The binder covers a patch of the DUF5615 domain-containing protein where hydrophobic side chains from the strands lie beside a helix, bordered by histidines and charged residues. It is an 83-residue minibinder that meets this surface mainly through its third and fourth helices.

Target sequence: MKEIKHIKIYADENVNVAIVEGLKRRGVEAWSAIDKGKLGLSDEEQLRYALEERATIFTHDDDFLSMVAESETEHCGIIYVHQQHLSIGECIRRLKAIVETMSPEEMHNRILFL

Starting binder: HLSGEEERRRRERVFREQREVVREAIRVAREKGLEERERRLREFLARLTPDTSLDELYDALNVLNEVNLPIMMRFFELVRELM

The predicted pose of the binder on its target:
Amino acid sequence: MKEIKHIKIYADENVNVAIVEGLKRRGVEAWSAIDKGKLGLSDEEQLRYALEERATIFTHDDDFLSMVAESETEHCGIIYVHQQHLSIGECIRRLKAIVETMSPEEMHNRILFL
Amino acid sequence: HLSGEEERRRRERVFREQREVVREAIRVAREKGLEERERRLREFLARLTPDTSLDELYDALNVLNEVNLPIMMRFFELVRELM
């Protein structure tokens, strides 16, 4: 019987660190651009970094959506929400639910609006 | 900042354009044999109004991105005009 793997969440620099901290407290593997010294990377560089790490991107920046829609760039998933749409707590709850229900294979090259 | 009248006109135009994009997506889903996505888009189209919530619009975007990414992006740009 194979062990089930869960997606990992990479948050770009514009995501409130409280969301990342809340995910970690709930057992989700998550980190931000701030935590890993990835400040100043272009969106293309962040896509490559996340792919290398096999991580799903969580972002408020719709440039990621435009980029992958135009170029068909491979990625391990992008989860987008407009910054003012959801509270910090709601983001954590919905992201945790995605982690619990979506495998890395299901997230591969997938865009989700949170 | 837009006036109340200008905002209503924007919402009405966006609504008309949203319907056209969803109809195109339904045709594409049918052509690709995506029966479940086609069904969900038809149900969404029937409920779509100028006042459809952002949560419901996001639900539609999550179906559209499985049908055709360029069509999804066109719909997303219309949703952005409401924000």

All structures and effects on binding described here are computed predictions, not measurements. Each round mutates the baseline, the best binder so far, and its mutations are kept only if they are predicted to strengthen binding.

## Round 1: Position 83

What happens when the binder's last residue is mutated, Met83 to Gln?

Result: Predicted binding is about the same, so the starting design remains the baseline. Both side chains rest against target His82, suggesting that this loop position does not need a hydrophobic residue.

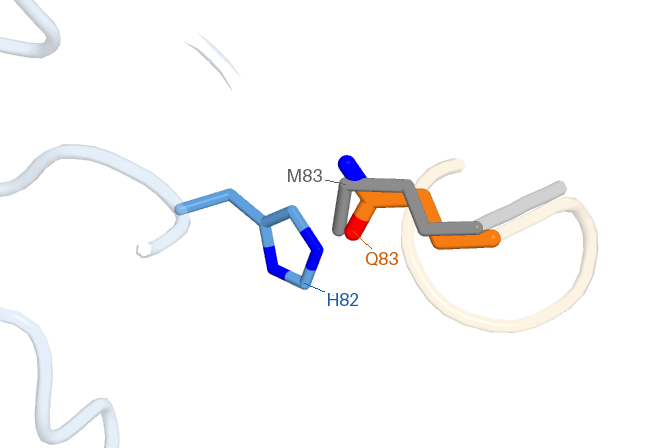
Met83 to Gln beside target His82, with the old side chain gray, the new one orange and the target residue blue. Only one of the repeated predictions is pictured each time, with dashes for its possible hydrogen bonds; the text counts only contacts that most of the models share.

## Round 2: Position 61

How does the binder's third helix respond to Leu61 to Phe?

Result: The mutant is predicted to bind more weakly. Like leucine, the ring touches target Phe113. Elsewhere, binder Leu69 gains contacts with target Val68 and Ile111, while binder Arg80 stops packing against target Asp62. The extra bulk may shift how the binder sits.

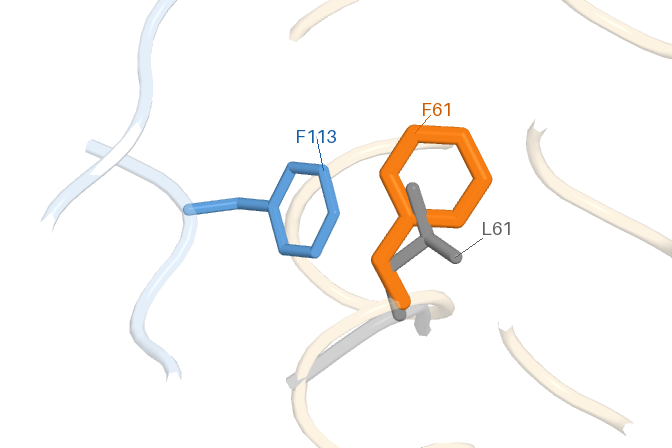
Leu61 to Phe beside target Phe113.

## Round 3: Position 61

What does a swap between isomers, Leu61 to Ile, do?

Result: It is predicted to weaken binding greatly. Contact with target Phe113 persists, but binder Tyr58 loses its packing against target Val81 and its hydrogen bond to the backbone of target His82. Isoleucine branches close to the backbone, which may disturb the neighbouring turn of helix.

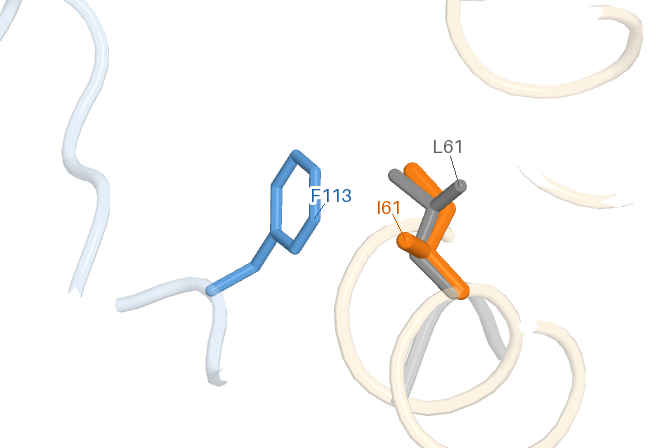
Leu61 to Ile beside target Phe113.

## Round 4: Position 54

What follows from Leu54 to Pro, early in the binder's third helix?

Result: This design is predicted to bind far more weakly. Leucine lies against target His85, which proline only grazes. Binder Asp55 also loses its salt bridge to target Arg94, and binder Tyr58 leaves target Val81. Proline's short reach and constrained backbone could both contribute.

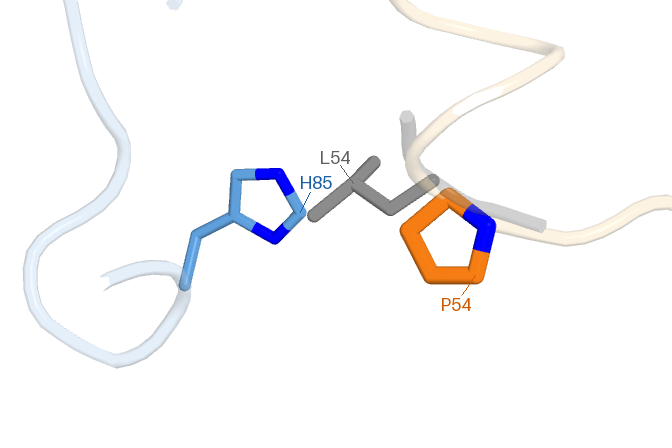
Leu54 to Pro beside target His85.

## Round 5: Position 61

How does a smaller side chain fare, with Leu61 to Ala?

Result: Predicted binding is essentially unchanged, and leucine stays. Alanine still reaches target Phe113, and binder Met72 gains contact with target Ile111. Leucine's full length appears dispensable here.

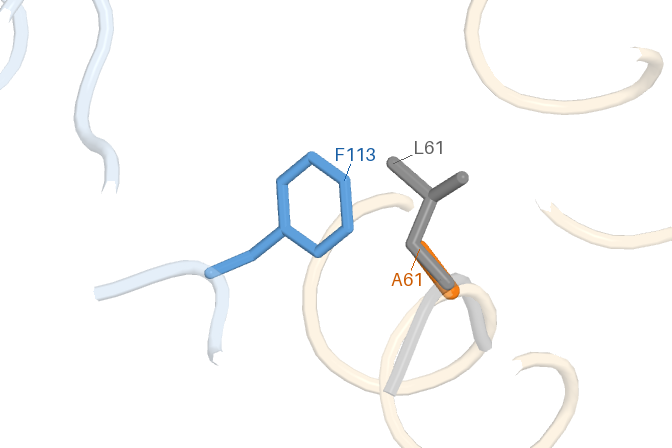
Leu61 to Ala beside target Phe113.

## Round 6: Position 61

What is the effect of Leu61 to Tyr?

Result: Tyrosine is predicted to weaken binding. It touches target Phe113, and binder Leu69 picks up target Ile111, but packing is lost between binder Arg80 and target Asp62 and between binder Met83 and target His82. As with phenylalanine, a large ring may displace the far end of the fourth helix.

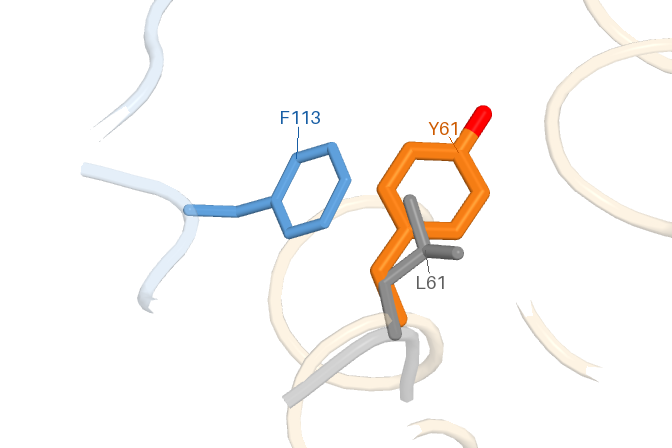
Leu61 to Tyr beside target Phe113.

## Round 7: Positions 61, 76 and 80

What happens when Leu61 to Asn, Phe76 to Ala and Arg80 to Tyr are combined?

Result: The triple mutant is predicted to bind much more weakly, and it cannot be placed reliably on the target. In the baseline, binder Phe76 nestles among target Asp62, Leu65, Tyr80 and Phe113, binder Leu61 touches that same Phe113, and binder Arg80 pairs with Asp62. Losing hydrophobic surface and a charge pair is a plausible cause, though no single mutation can be blamed.

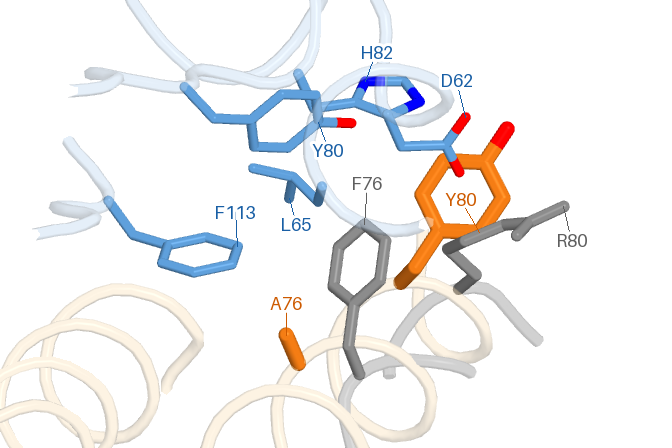
Phe76 to Ala and Arg80 to Tyr with target Asp62, Leu65, Tyr80, His82 and Phe113.

## Round 8: Position 76

How does the binder's fourth helix take Phe76 to Ile?

Result: A large weakening of binding is predicted. Isoleucine keeps target Tyr80 and Phe113 but misses Asp62 and Leu65, although binder Met72 gains target Ile111. The ring seems to span the gap between the target's helix and strands in a way isoleucine cannot.

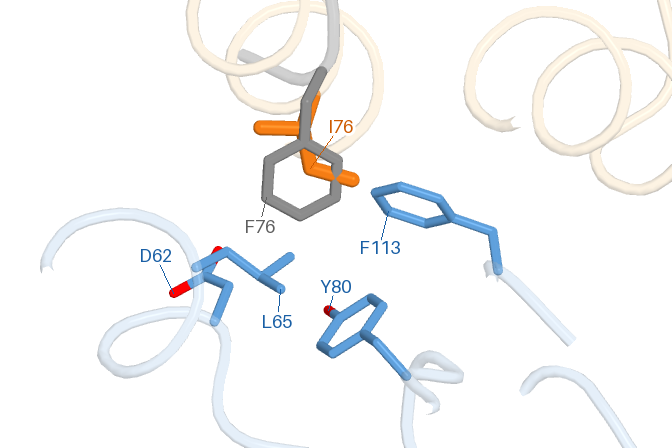
Phe76 to Ile among target Asp62, Leu65, Tyr80 and Phe113.

## Round 9: Positions 65, 69 and 80

What do Asn65 to Asp, Leu69 to Ile and Arg80 to Phe do together?

Result: They are predicted to weaken binding sharply. Binder Asp65 keeps asparagine's contacts with target Ile111 and adds a salt bridge to target Arg110, while binder Ile69 still meets target Ala69. Binder Phe80 touches target Asp62 but cannot pair with its charge, and binder Met73 leaves target Ser66. The new salt bridge apparently fails to offset the other changes.

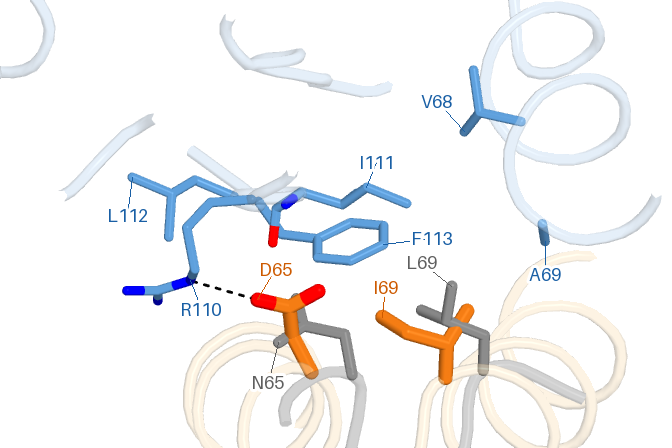
Asn65 to Asp and Leu69 to Ile near target Ala69, Arg110 and Ile111.

## Round 10: Positions 66, 69 and 73

How does the binder fare with Glu66 to Ile, Leu69 to Val and Met73 to Asp?

Result: It is predicted to bind far more weakly. Binder Ile66 gives up the salt bridge to target Arg110. Binder Val69 and Asp73 both keep target Ala69, but methionine's reach to target Leu65 and Ser66 is gone. Farther away, binder Asp55 loses its bridge to target Arg94, and binder Tyr58 loses target Val81 and His82, suggesting a widespread disturbance.

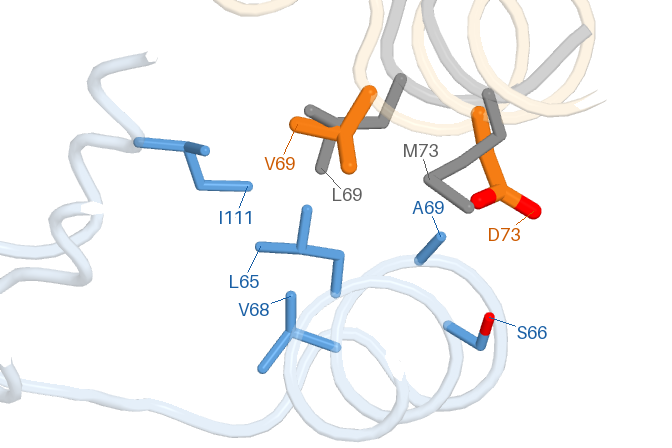
Met73 to Asp and Leu69 to Val near target Leu65, Ser66 and Ala69.

## Round 11: Position 69

What comes of Leu69 to Ser in the binder's fourth helix?

Result: Serine is predicted to weaken binding. Leucine leans on target Ala69, whereas serine finds no lasting partner, and binder Met73 loses target Ser66. A small polar side chain probably leaves this nonpolar spot uncovered.

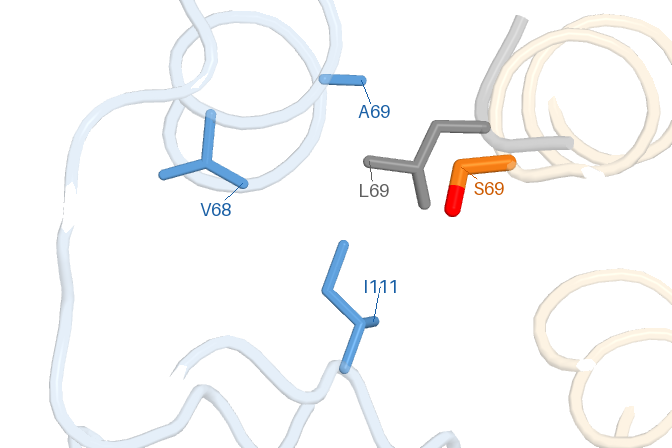
Leu69 to Ser near target Val68, Ala69 and Ile111.

## Round 12: Position 76

What happens with Phe76 to Leu?

Result: The mutant is predicted to bind more weakly, though the drop is smaller than with isoleucine. Leucine retains target Phe113 and loses Asp62, Leu65 and Tyr80. Hydrophobicity alone seems insufficient, but the contacts do not explain why leucine does less harm than isoleucine.

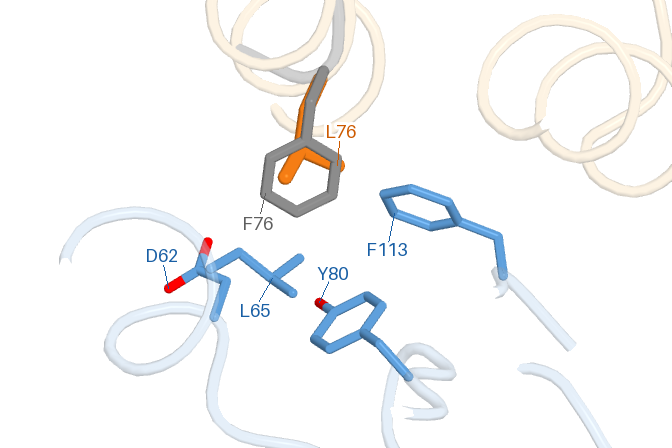
Phe76 to Leu among target Asp62, Leu65, Tyr80 and Phe113.

## Round 13: Positions 54, 58 and 61

What is the joint effect of Leu54 to Gln, Tyr58 to Gln and Leu61 to Ile?

Result: Binding is predicted to weaken greatly, and the binder's position becomes uncertain. In the baseline, binder Tyr58 lies against target Val81, His85, Phe113 and Leu114, flanked by the two binder leucines. Glutamine probably cannot replace that broad ring, but Leu61 to Ile was very damaging alone, so tyrosine's share is unknown.

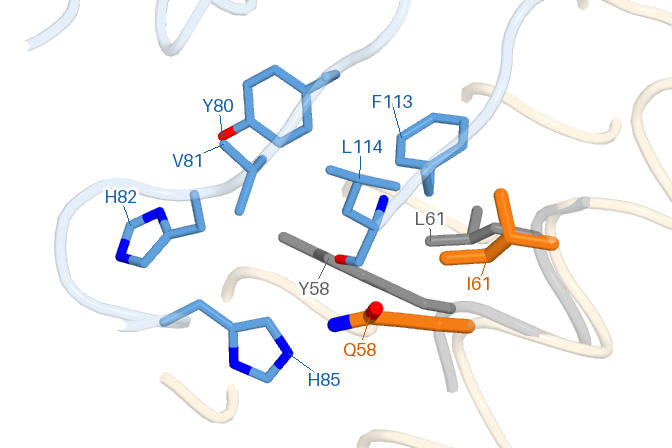
Tyr58 to Gln and Leu61 to Ile near target Val81, His82, His85, Phe113 and Leu114.

## Round 14: Positions 61, 76 and 83

Where do Leu61 to Ala, Phe76 to Asp and Met83 to Thr lead?

Result: This combination is predicted to bind much more weakly, with no dependable bound arrangement. Alanine at binder position 61 was tolerated alone. Binder Asp76 is a likely suspect, since it would put a negative charge among hydrophobic residues and near target Asp62, but its effect is not isolated.

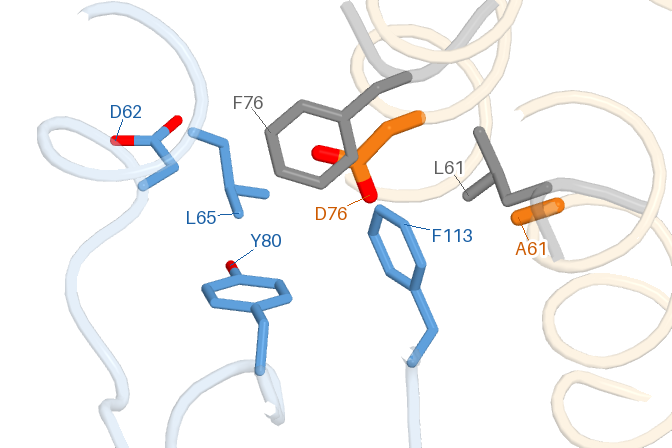
Phe76 to Asp and Leu61 to Ala with target Asp62, Leu65, Tyr80 and Phe113.

## Round 15: Position 76

What does Phe76 to Pro do?

Result: Proline is predicted to weaken binding severely, leaving the new contacts uncertain. It removes the ring that joins target Leu65 and Phe113 and, lacking a backbone amide hydrogen, may also distort the binder's fourth helix.

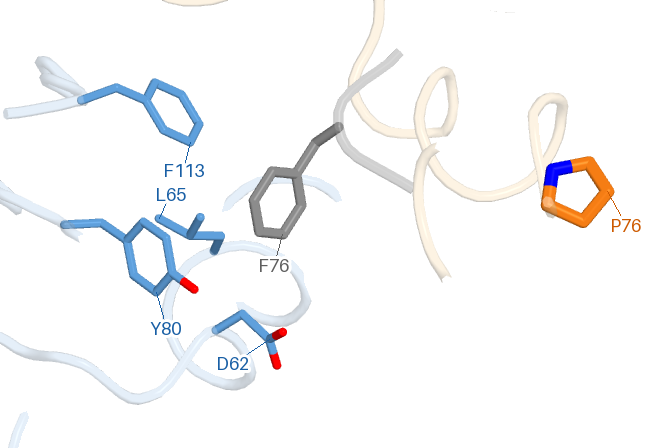
Phe76 to Pro, overlaid on the baseline's pose, with target Asp62, Leu65, Tyr80 and Phe113.

## Round 16: Position 54

How does Leu54 to His compare with the baseline?

Result: This variant is predicted to bind more weakly. Histidine keeps the contact with target His85 and adds a hydrogen bond to it, but binder Tyr58 loses its packing against target Val81 and His85. The new bond may come at the expense of a neighbour's fit.

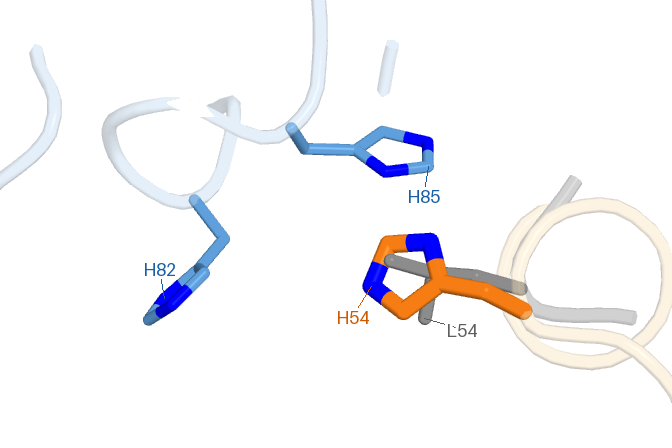
Leu54 to His beside target His82 and His85.

## Round 17: Positions 66, 80 and 83

What happens when Glu66 to Asp, Arg80 to Lys and Met83 to Gln are combined?

Result: The design is predicted to bind more tightly, and all three mutations enter the baseline. Binder Asp66 and Lys80 preserve the salt bridges to target Arg110 and Asp62 respectively, and binder Gln83 stays against target His82. Binder Met72 gains target Ile111, while binder Met73 loses target Ser66. These similar contacts do not clearly explain the gain. Gln83 was neutral alone, and the other two mutations are not isolated.

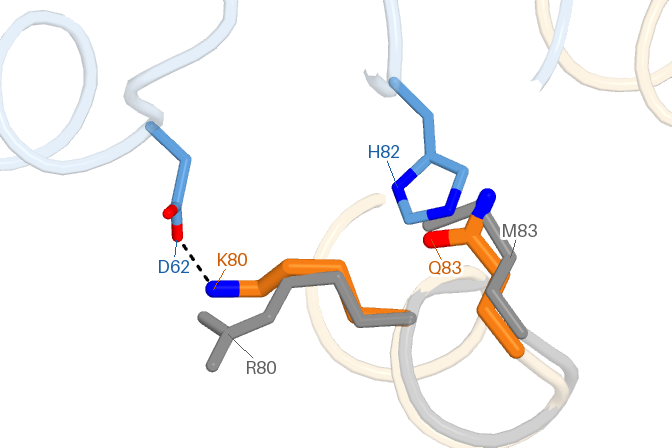
Arg80 to Lys and Met83 to Gln beside target Asp62 and His82.

## Round 18: Position 65

What is the effect of Asn65 to Phe in the binder's third helix?

Result: Phenylalanine is predicted to strengthen binding and joins the baseline. Asparagine's hydrogen bond to the backbone of target Ile111 gives way to packing against target Arg110 and Ile111. A ring can cover both isoleucine and the long arginine side chain, which probably outweighs the lost bond.

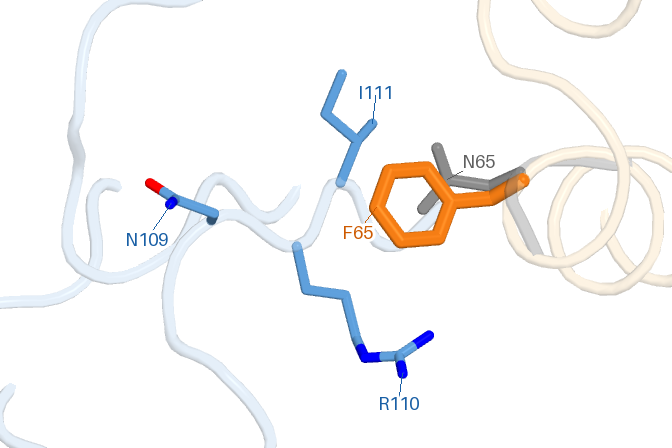
Asn65 to Phe beside target Asn109, Arg110 and Ile111.

## Round 19: Position 55

What does a charge reversal in the same helix, Asp55 to Arg, do?

Result: Little change in binding is predicted, so aspartate stays. Its hydrogen bond to target His85 and salt bridge to target Arg94 disappear. Arginine instead lies against Arg94, despite their like charges, and hydrogen-bonds to the backbone of target Leu114, which may compensate.

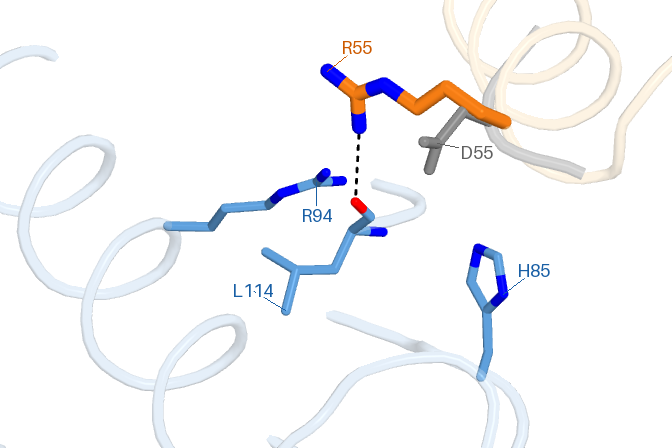
Asp55 to Arg near target His85, Arg94 and Leu114.

## The final design

The best design comes from round 18 and carries Asn65 to Phe, Glu66 to Asp, Arg80 to Lys and Met83 to Gln. It is predicted to bind far more tightly than the starting binder, with a confidently modelled interface.

Final binder: HLSGEEERRRRERVFREQREVVREAIRVAREKGLEERERRLREFLARLTPDTSLDELYDALNVLFDVNLPIMMRFFELVKELQ

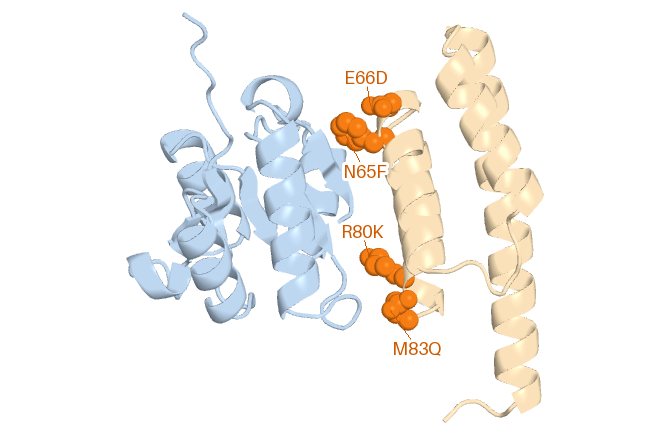
The final complex, with the target pale blue, the binder pale orange and the mutated side chains as orange spheres.

## What this target wants

The predictions favor aromatic side chains over the target's hydrophobic strands. Binder Phe76 outperforms every replacement tried, and binder Phe65 covers target Arg110 and Ile111. Binder Tyr58 makes broad contacts, although it is never mutated alone. Leucines at binder positions 54 and 69 suit target His85 and Ala69.

At the edges, the favored designs keep an acidic residue at binder position 66 facing target Arg110 and a basic one at binder position 80 facing target Asp62. Binder position 55 accepts aspartate or arginine, and position 83 methionine or glutamine.

Binder position 61 takes leucine or alanine, and the predictions argue against rings or isoleucine there. They also disfavor proline or histidine at binder position 54, serine at 69, and proline or smaller aliphatic side chains in place of the ring at 76.